Interviewer: The site on this target, desulfoferrodoxin, includes the methionine at the very start of its chain. The binder is an antibody Fv, numbered sequentially along each chain rather than by an antibody scheme.

The target sequence is: MAPLIKKAIDKNNLTDSERKHIPFITRIETEVTVFCGDGITHPMEDDHWIIFIELFKNGESVEKITLKKTDEPKAVFTLADISDTDTITAHAFCNLHGIWESL

The starting design is: VH: EVQLVQSGAEVKKPGESLRISCKGSGYTFTKYYIEWVRQMPGKGLEWMGDIDPDNSETNYSPSFQGHVTISADKSISTAYLQWSSLKASDTAMYYCARPYGENLPYLGYWGQGTLVTVSS VL: DIVMTQTPLSLPVTPGEPASISCKSSQSFSGSLGLGNWLTWYLQKPGQSPQLLIYWREVRISGVPDRFSGSGSGTDFTLKISRVEAEDVGVYYCQNYHKNTLTFGQGTKLEIK

Co-folded model of the target and the binder:
Amino acid sequence: MAPLIKKAIDKNNLTDSERKHIPFITRIETEVTVFCGDGITHPMEDDHWIIFIELFKNGESVEKITLKKTDEPKAVFTLADISDTDTITAHAFCNLHGIWESL
Amino acid sequence: EVQLVQSGAEVKKPGESLRISCKGSGYTFTKYYIEWVRQMPGKGLEWMGDIDPDNSETNYSPSFQGHVTISADKSISTAYLQWSSLKASDTAMYYCARPYGENLPYLGYWGQGTLVTVSS
Amino acid sequence: DIVMTQTPLSLPVTPGEPASISCKSSQSFSGSLGLGNWLTWYLQKPGQSPQLLIYWREVRISGVPDRFSGSGSGTDFTLKISRVEAEDVGVYYCQNYHKNTLTFGQGTKLEIK
Repeated sequence: MAPLIKKAIDKNNLTDSERKHIPFITRIETEVTVFCGDGITHPMEDDHWIIFIELFKNGESVEKITLKKTDEPKAVFTLADISDTDTITAHAFCNLHGIWESL
Repeated sequence: EVQLVQSGAEVKKPGESLRISCKGSGYTFTKYYIEWVRQMPGKGLEWMGDIDPDNSETNYSPSFQGHVTISADKSISTAYLQWSSLKASDTAMYYCARPYGENLPYLGYWGQGTLVTVSS
Repeated sequence: DIVMTQTPLSLPVTPGEPASISCKSSQSFSGSLGLGNWLTWYLQKPGQSPQLLIYWREVRISGVPDRFSGSGSGTDFTLKISRVEAEDVGVYYCQNYHKNTLTFGQGTKLEIK
């Protein structure tokens, strides 16, 4: 079996699959928005969907939001304690294509 | 539609060799592992091992390492399970299976099974 | 190596009544992403190949009725059928994943009594 966590092979030249699955992070003050994906919206269908989006600060899980099949492939987190030196990453789990890590 | 079609039932004697097959269709064969699962008569499921058909890399259950060989021919979308010398204890139903999604450890598609009977 | 232990091994049920099947892992892998979370349930109906019912501990495959539910964490996992029907007869298997290895439970045979 291949590794469970998928990442972009070349972050400067994403495939369509990578753009759809990789969770993209937008930060405005204390609000962190994570969306799958970049210019291509991941499906939210009975047999193909994003099950959860999980946010990490400095490699540690902060919060995991479980999505319904009727939701957008999106999660919004409120983090009052974010500094410019913190590393923010996210995981998104696609039921067909695995767990993907943000850039 | 995704299908895994296995070769037919076999009746063999101890010491004989055997290769059974699993042909995948309705999907890109090289994108998914093929898993092999044994079910002895009246018993449960046992994972034997798998293969990545793209590069022929294999993983074996410790219980089956050295006892069977798993291989694939991606040019004809077919995986194989083979024995160089069968034993009576190899009598079982053998399933091939494919993950529901890429690189995911839940088996969404199963072949119909190949019954192998090994008796004197 | 991981051992998956199912209880009960035989489960006679009156139609319309609930059923519950336990699956226990010999090792816990909590704290690692994906470990133990890959707990999977299959049904093998008489004379058929196994079929996937539930993956990721609790997610039903498309087409599986909502009377089937999965739960659990750590080493302890449960499959529940809220109201057993005649087509539910067969052998139920749990399956876990760790380090490129799949491991099945021994199976639970569900029968109508």

How do they meet?

Designer: That methionine, target M1, lies against heavy Y33, E35 and P105 and light Y97. Heavy CDR3 follows the target loop at N95 and L96, while light-chain side chains cover strand residues F52, F93 and I99. All structures and binding effects here are computed and would need confirming by experiment.

Interviewer: The first mutant is heavy E102Y + heavy Y106I + light W38I + light Y97V. Heavy E102 has a salt bridge to target K6, and both it and heavy Y106 hydrogen-bond to the loop's backbone. Light W38 covers target F93 and I99, and light Y97 meets M1. What happens to the interaction?

Designer: It is predicted to loosen greatly, leaving no reliable placement on the target. A charge pair goes and several aromatics shrink at once, so no single replacement can be blamed.

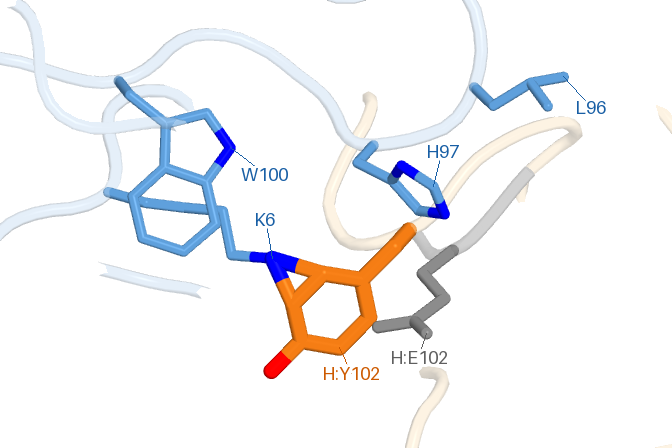
Heavy E102Y is shown near target K6, L96 and H97, with the old side chain gray, the new one orange and target residues blue. Here and below, any dashes link polar atoms that lie close in one sampled model; only those that persist from model to model count as bonds in the text.

Interviewer: Next is heavy Y100W + light L33V + light S62Q + light Y97F. In that order, the old residues touch target L96, I5 and I99, the fringe of D46 and D47, and M1. How does it compare with the running best, still the starting design?

Designer: It is expected to bind far more weakly, and its position is uncertain. The replacements look conservative, but changes of size at several contacts may add up to a poor fit.

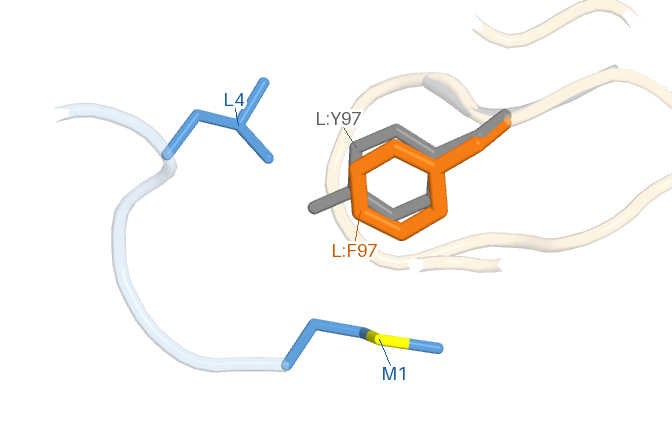
Light Y97F is shown by target M1 and L4, with the mutant laid onto the earlier pose.

Interviewer: Heavy L104 rests on target L96 and G98, light S62 skims D46 and D47, and light N100 grazes M1. What does heavy L104F + light S62P + light N100K do to affinity?

Designer: It lowers predicted affinity sharply, with no dependable pose. Phenylalanine could crowd the target loop, though the proline or the added charge could also be responsible.

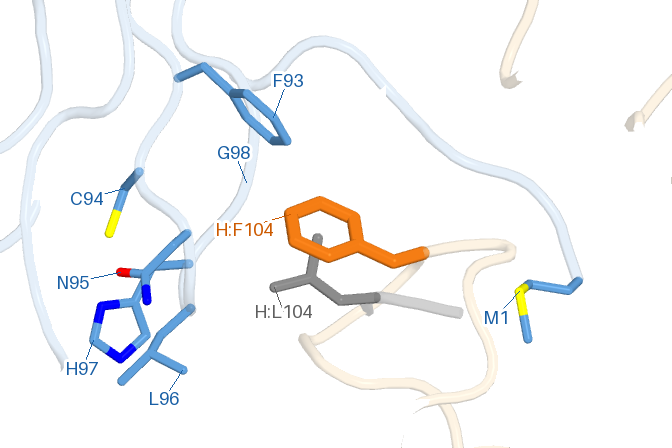
Heavy L104F is shown with target F93, L96 and G98.

Interviewer: Heavy P105 sits against target M1. Does heavy P105W alone improve affinity?

Designer: No, computed affinity drops steeply and no convincing complex forms. Proline is compact and restricts the backbone, so tryptophan probably overfills the space or changes the shape of heavy CDR3.

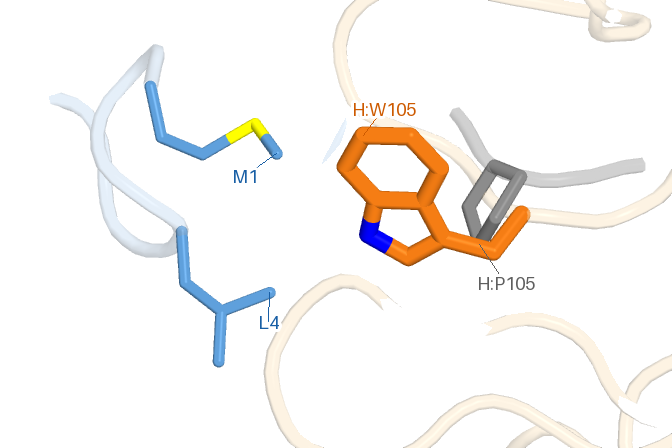
Heavy P105W is shown beside target M1 and L4.

Interviewer: Consider heavy Y100V + heavy G101E + heavy E102H + light N100S. Those heavy residues all border target L96, G101 only lightly, and E102 also pairs with K6. Light N100 brushes M1. Is it worth synthesizing for tighter binding?

Designer: No, it is predicted to bind far worse and has no settled pose. Moving the carboxylate one position along evidently does not rescue the interface, although the other changes cloud that reading.

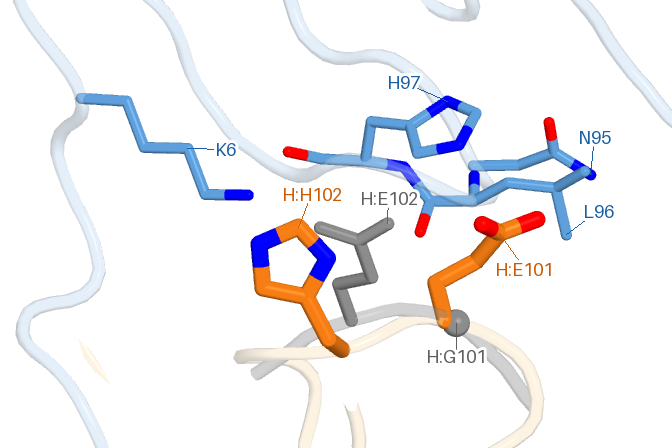
Heavy E102H and G101E are shown near target K6, N95 and L96, with the mutant laid onto the earlier pose.

Interviewer: Heavy D52, in CDR2, has no lasting contact with the target. Any benefit from heavy D52Y?

Designer: No predicted benefit, and no harm. The tyrosine makes no consistent contact either, and the starting design remains the running best.

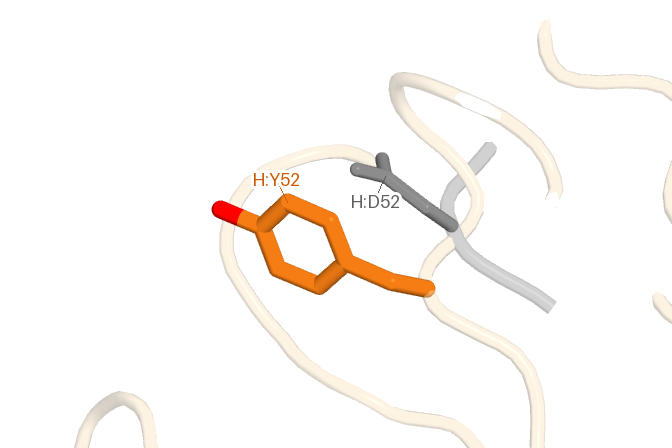
Heavy D52Y is shown, with no target residue near enough to draw.

Interviewer: Now heavy L104D + light Y55F + light S62T. The leucine lies on target L96 and G98, framework Y55 touches and hydrogen-bonds to N95, and the serine is at the edge of D46 and D47. What becomes of the interaction?

Designer: In the prediction it loosens drastically, and the binder cannot be placed with confidence. Burying a carboxylate where leucine sat is a plausible cost, as is losing the tyrosine's hydroxyl.

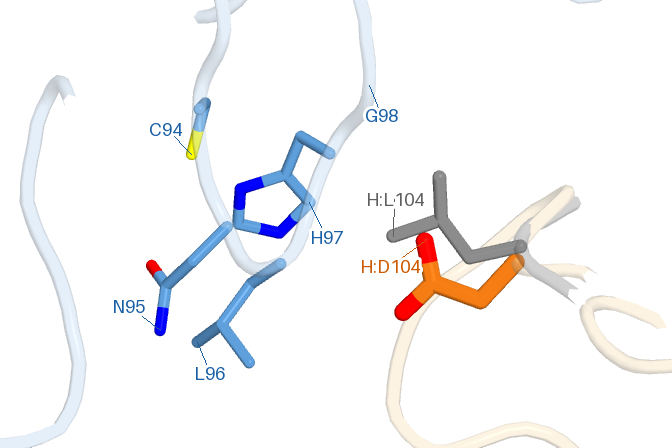
Heavy L104D is shown by target L96 and G98, with the mutant laid onto the earlier pose.

Interviewer: Heavy Y33 leans on target M1. How does heavy Y33L bind compared with the running best?

Designer: About the same, by the prediction, so it is not kept. Leucine still meets M1, suggesting that in this design a nonpolar surface is enough there.

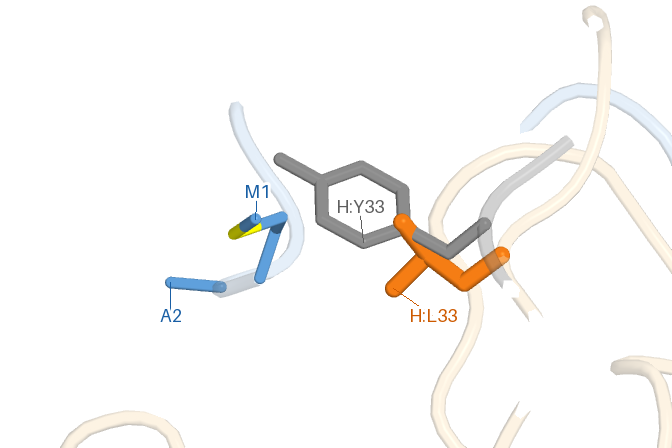
Heavy Y33L is shown with target M1 and A2.

Interviewer: Take heavy E102Y by itself. The glutamate pairs with target K6 and shares a backbone hydrogen bond with L96. What does that do to affinity?

Designer: It lowers modelled affinity greatly, and the pose becomes unreliable. Tyrosine could in principle keep the backbone bond, but it has no negative charge for the lysine, which points to the salt bridge as an anchor.

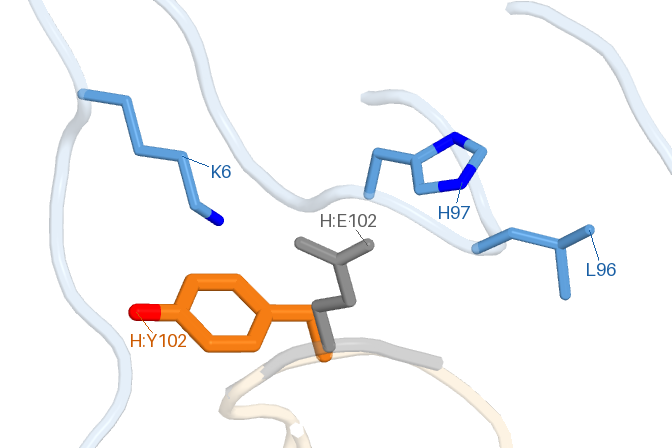
Heavy E102Y is shown with target K6, L96 and H97.

Interviewer: Does heavy L104R improve affinity, replacing the leucine on target L96 and G98?

Designer: No, predicted affinity falls a long way, with no trustworthy pose. Alongside the phenylalanine and aspartate mutants, this suggests a snug nonpolar spot, though only arginine is seen in isolation.

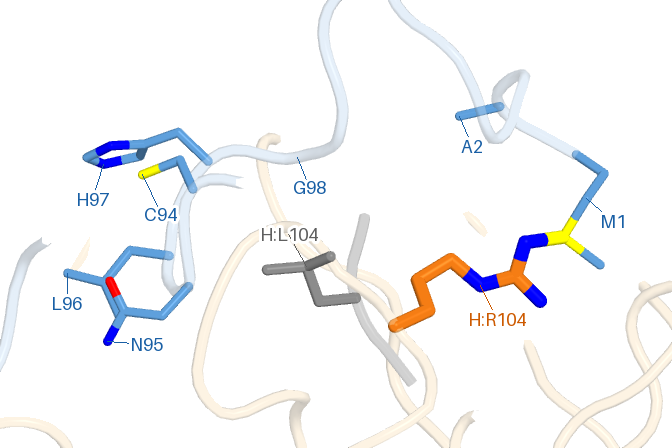
Heavy L104R is shown near target N95, L96 and G98.

Interviewer: Next comes heavy K31E + light R60L + light Y97W + light N100F. Heavy K31 and light R60 have no regular target contact, light Y97 rests on target M1, and light N100 just reaches it. Worth making?

Designer: Yes, likely so: it is predicted to bind better and becomes the running best. Light W97 hydrogen-bonds to the backbone of target M1 and spreads over M1, A2 and P3, while light F100 meets A2. Light L60 grazes target K69, and heavy E31 stays out of contact. Broader aromatic cover of the target's N-terminus is the likeliest reason, but all four replacements go forward together.

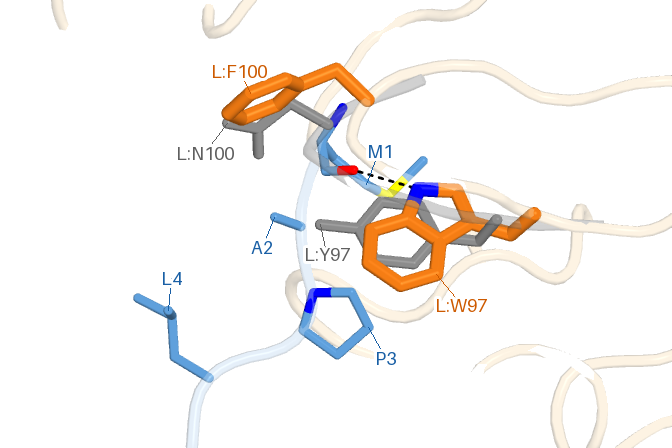
Light Y97W and N100F are shown with target M1, A2, P3 and L4.

Interviewer: Heavy D52 still has no stable target contact. Any benefit from heavy D52Y in this background?

Designer: Yes, a large predicted benefit, and this is now the running best. The tyrosine itself still makes no steady contact, but its surroundings rearrange. Heavy Y33 hydrogen-bonds to the backbone of target A2, heavy D50 meets M1, and heavy N103 meets L4. Heavy E35 leaves M1, and heavy P105 and light W38 leave P3. The effect appears indirect, perhaps a reseating of the N-terminus, and it depends on context, since the same replacement is neutral in the starting design.

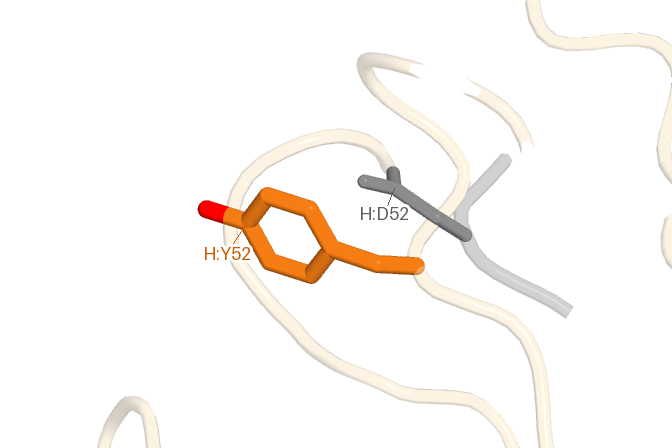
Heavy D52Y is shown in this background, with no target residue close enough to include.

Interviewer: Then heavy E102Y + heavy N103S + light K99R. Heavy E102 keeps its bonds to target K6 and L96 and also touches H97. Heavy N103 lies on L4, and light K99 skims M1 and P3. What does this do to the interaction?

Designer: It is predicted to loosen it considerably. Heavy Y102 retains the backbone bond to L96 and lies against L4, K6 and H97, heavy S103 hydrogen-bonds to the backbone of A2 and L4, and light R99 stays peripheral. But the salt bridge is gone, and light L35 loses target F52 and I99. Again, the charge pair seems hard to replace.

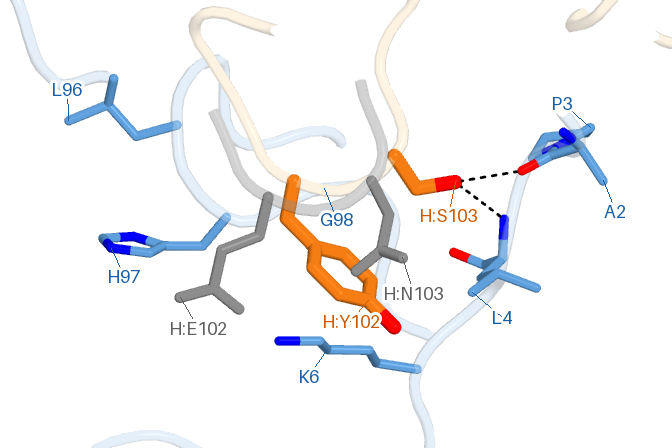
Heavy E102Y and N103S are shown with target A2, L4, K6, L96 and H97.

Interviewer: Heavy N103 touches target L4, light E58 has no persistent contact, and light F100 now shares a backbone hydrogen bond with M1. How does heavy N103L + light E58Y + light F100N compare with the running best?

Designer: It is expected to bind much more weakly. Heavy L103 still meets L4, and light Y58 only brushes target I51 and T66. Light N100 touches M1 but hydrogen-bonds to A2's backbone instead, while heavy Y33 and D50 lose A2 and M1 respectively. The grip on the N-terminus may be disturbed. Light R57 also comes close to target K64, bringing positive charges together.

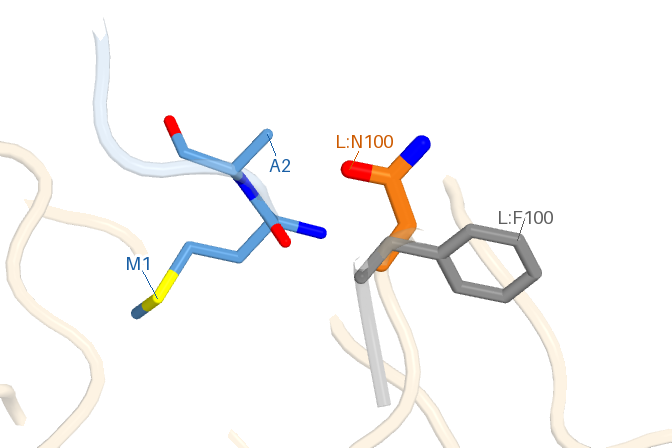
Light F100N is shown beside target M1 and A2.

Interviewer: What does heavy G101F + light W97V + light K99F do to affinity? The glycine just reaches target N95 and L96, the tryptophan binds M1's backbone and covers M1 and P3, and the lysine grazes those same residues.

Designer: It lowers computed affinity greatly, and the pose shifts. Heavy F101 spreads over target F93 and N95 through G98, but heavy Y100 and E102 lose their hold on L96. Light V97 keeps only P3, and light F99 remains marginal. The new ring probably displaces the loop while valine gives up M1, so added contact need not mean a better fit.

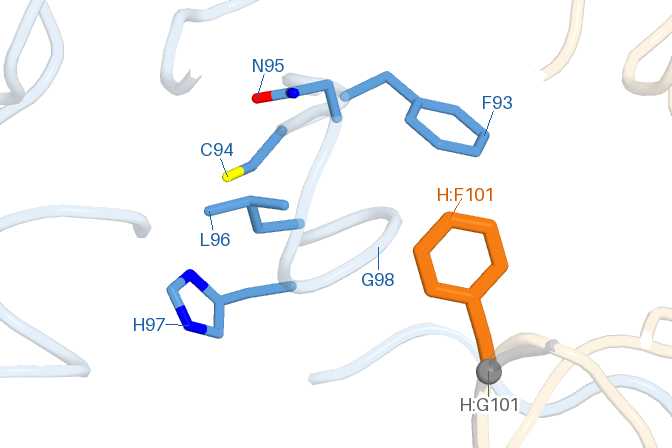
Heavy G101F is shown with target F93, N95, L96 and G98, with the old binder laid onto the new pose.

Interviewer: Heavy Y33 holds target M1 and A2, heavy Y100 rests on L96, light L33 lies along P3, L4 and I5, and light L60 grazes K69. Does heavy Y33R + heavy Y100K + light L33I + light L60F improve affinity?

Designer: No, predicted affinity drops heavily, and no credible pose remains. Putting positive charges against methionine and leucine is a likely cost, though the light-chain changes may contribute.

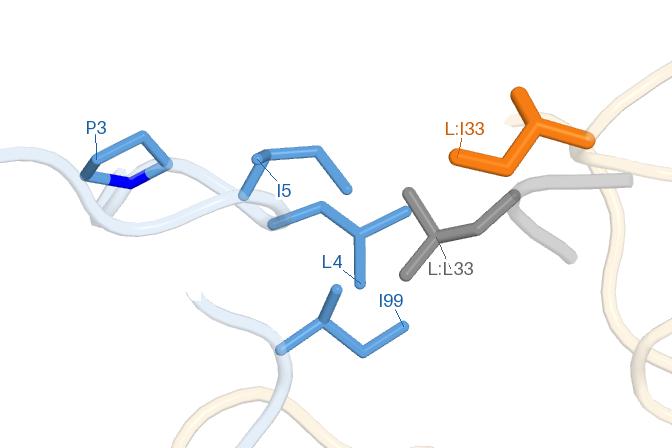
Light L33I is shown with target P3, L4, I5 and I99.

Interviewer: Light F29, in CDR1, makes no sustained target contact. Is light F29L worth synthesizing?

Designer: No, it is predicted to bind far worse. Leucine makes no steady contact either, and light F100 even gains one with target A2, so the contacts do not explain it. The phenylalanine may support its own loop from within.

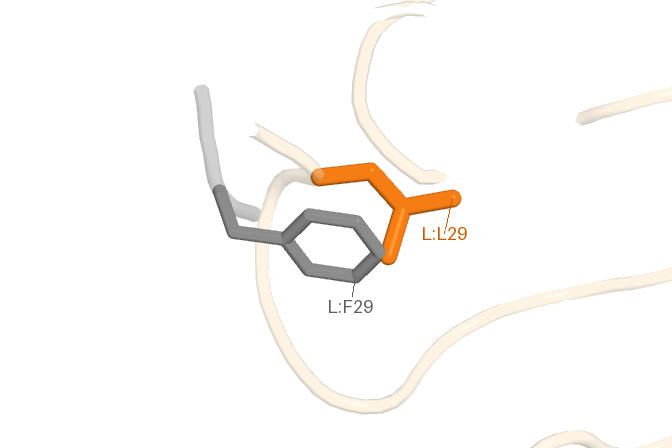
Light F29L is shown with the old binder laid onto the new pose and no target residue within drawing range.

Interviewer: Light W56 covers target I51, F52 and F93, light I61 has no consistent contact, and light S62 hydrogen-bonds to D46. Any benefit from light W56Y + light I61L + light S62F?

Designer: Yes, a predicted benefit, making it the running best. Light Y56 gives up I51 but keeps F52 and F93 and hydrogen-bonds to target K64. Light F62 trades the serine's bond for packing against D46 and D47, light L61 stays out of contact, and heavy Y106 gains F93. Tyrosine plausibly suits an aromatic patch bordered by a lysine, but its share of the gain is unknown.

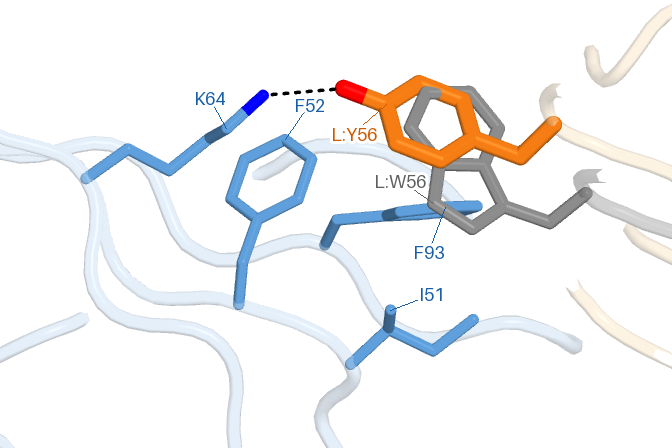
Light W56Y is shown with target I51, F52, K64 and F93.

Interviewer: Which design is best overall?

Designer: That one, with a confidently modelled interface and far better predicted binding than the start. It carries heavy K31E + D52Y and light W56Y + R60L + I61L + S62F + Y97W + N100F.

Its sequence is: VH: EVQLVQSGAEVKKPGESLRISCKGSGYTFTEYYIEWVRQMPGKGLEWMGDIYPDNSETNYSPSFQGHVTISADKSISTAYLQWSSLKASDTAMYYCARPYGENLPYLGYWGQGTLVTVSS VL: DIVMTQTPLSLPVTPGEPASISCKSSQSFSGSLGLGNWLTWYLQKPGQSPQLLIYYREVLLFGVPDRFSGSGSGTDFTLKISRVEAEDVGVYYCQNWHKFTLTFGQGTKLEIK

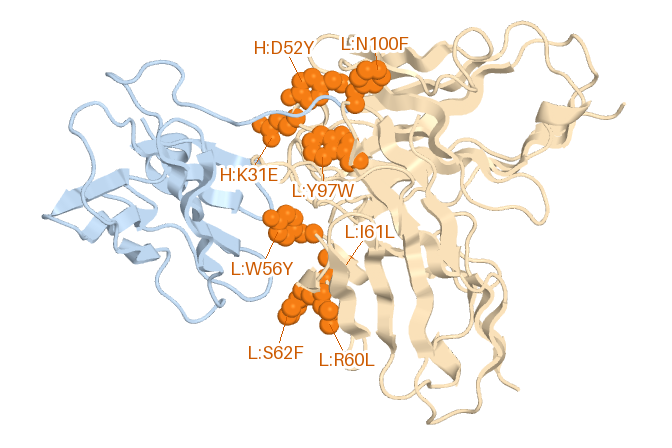
The whole final complex is shown with the target pale blue, the binder pale orange and the side chains that differ from the start as orange spheres.

Interviewer: So what does this target want from a binder?

Designer: The predictions favor enclosing its N-terminus with aromatic packing and backbone hydrogen bonds, from light W97 and F100 and heavy Y33 and D50, helped indirectly by heavy Y52. Target K6 wants the negative charge of heavy E102. The loop from target N95 to G98 suits heavy Y100 and Y106, light Y55, and a modest nonpolar side chain at heavy 104. Target F52, F93 and I99 take aromatic cover from light W38 and Y56, the latter offering a hydroxyl to K64, while light F62 extends the interface to D46 and D47.

The predictions argue against losing the salt bridge, placing charges on the nonpolar contacts, or adding bulk at heavy 105 and probably heavy 101. They also favor keeping light F29, which seems to matter without touching the target.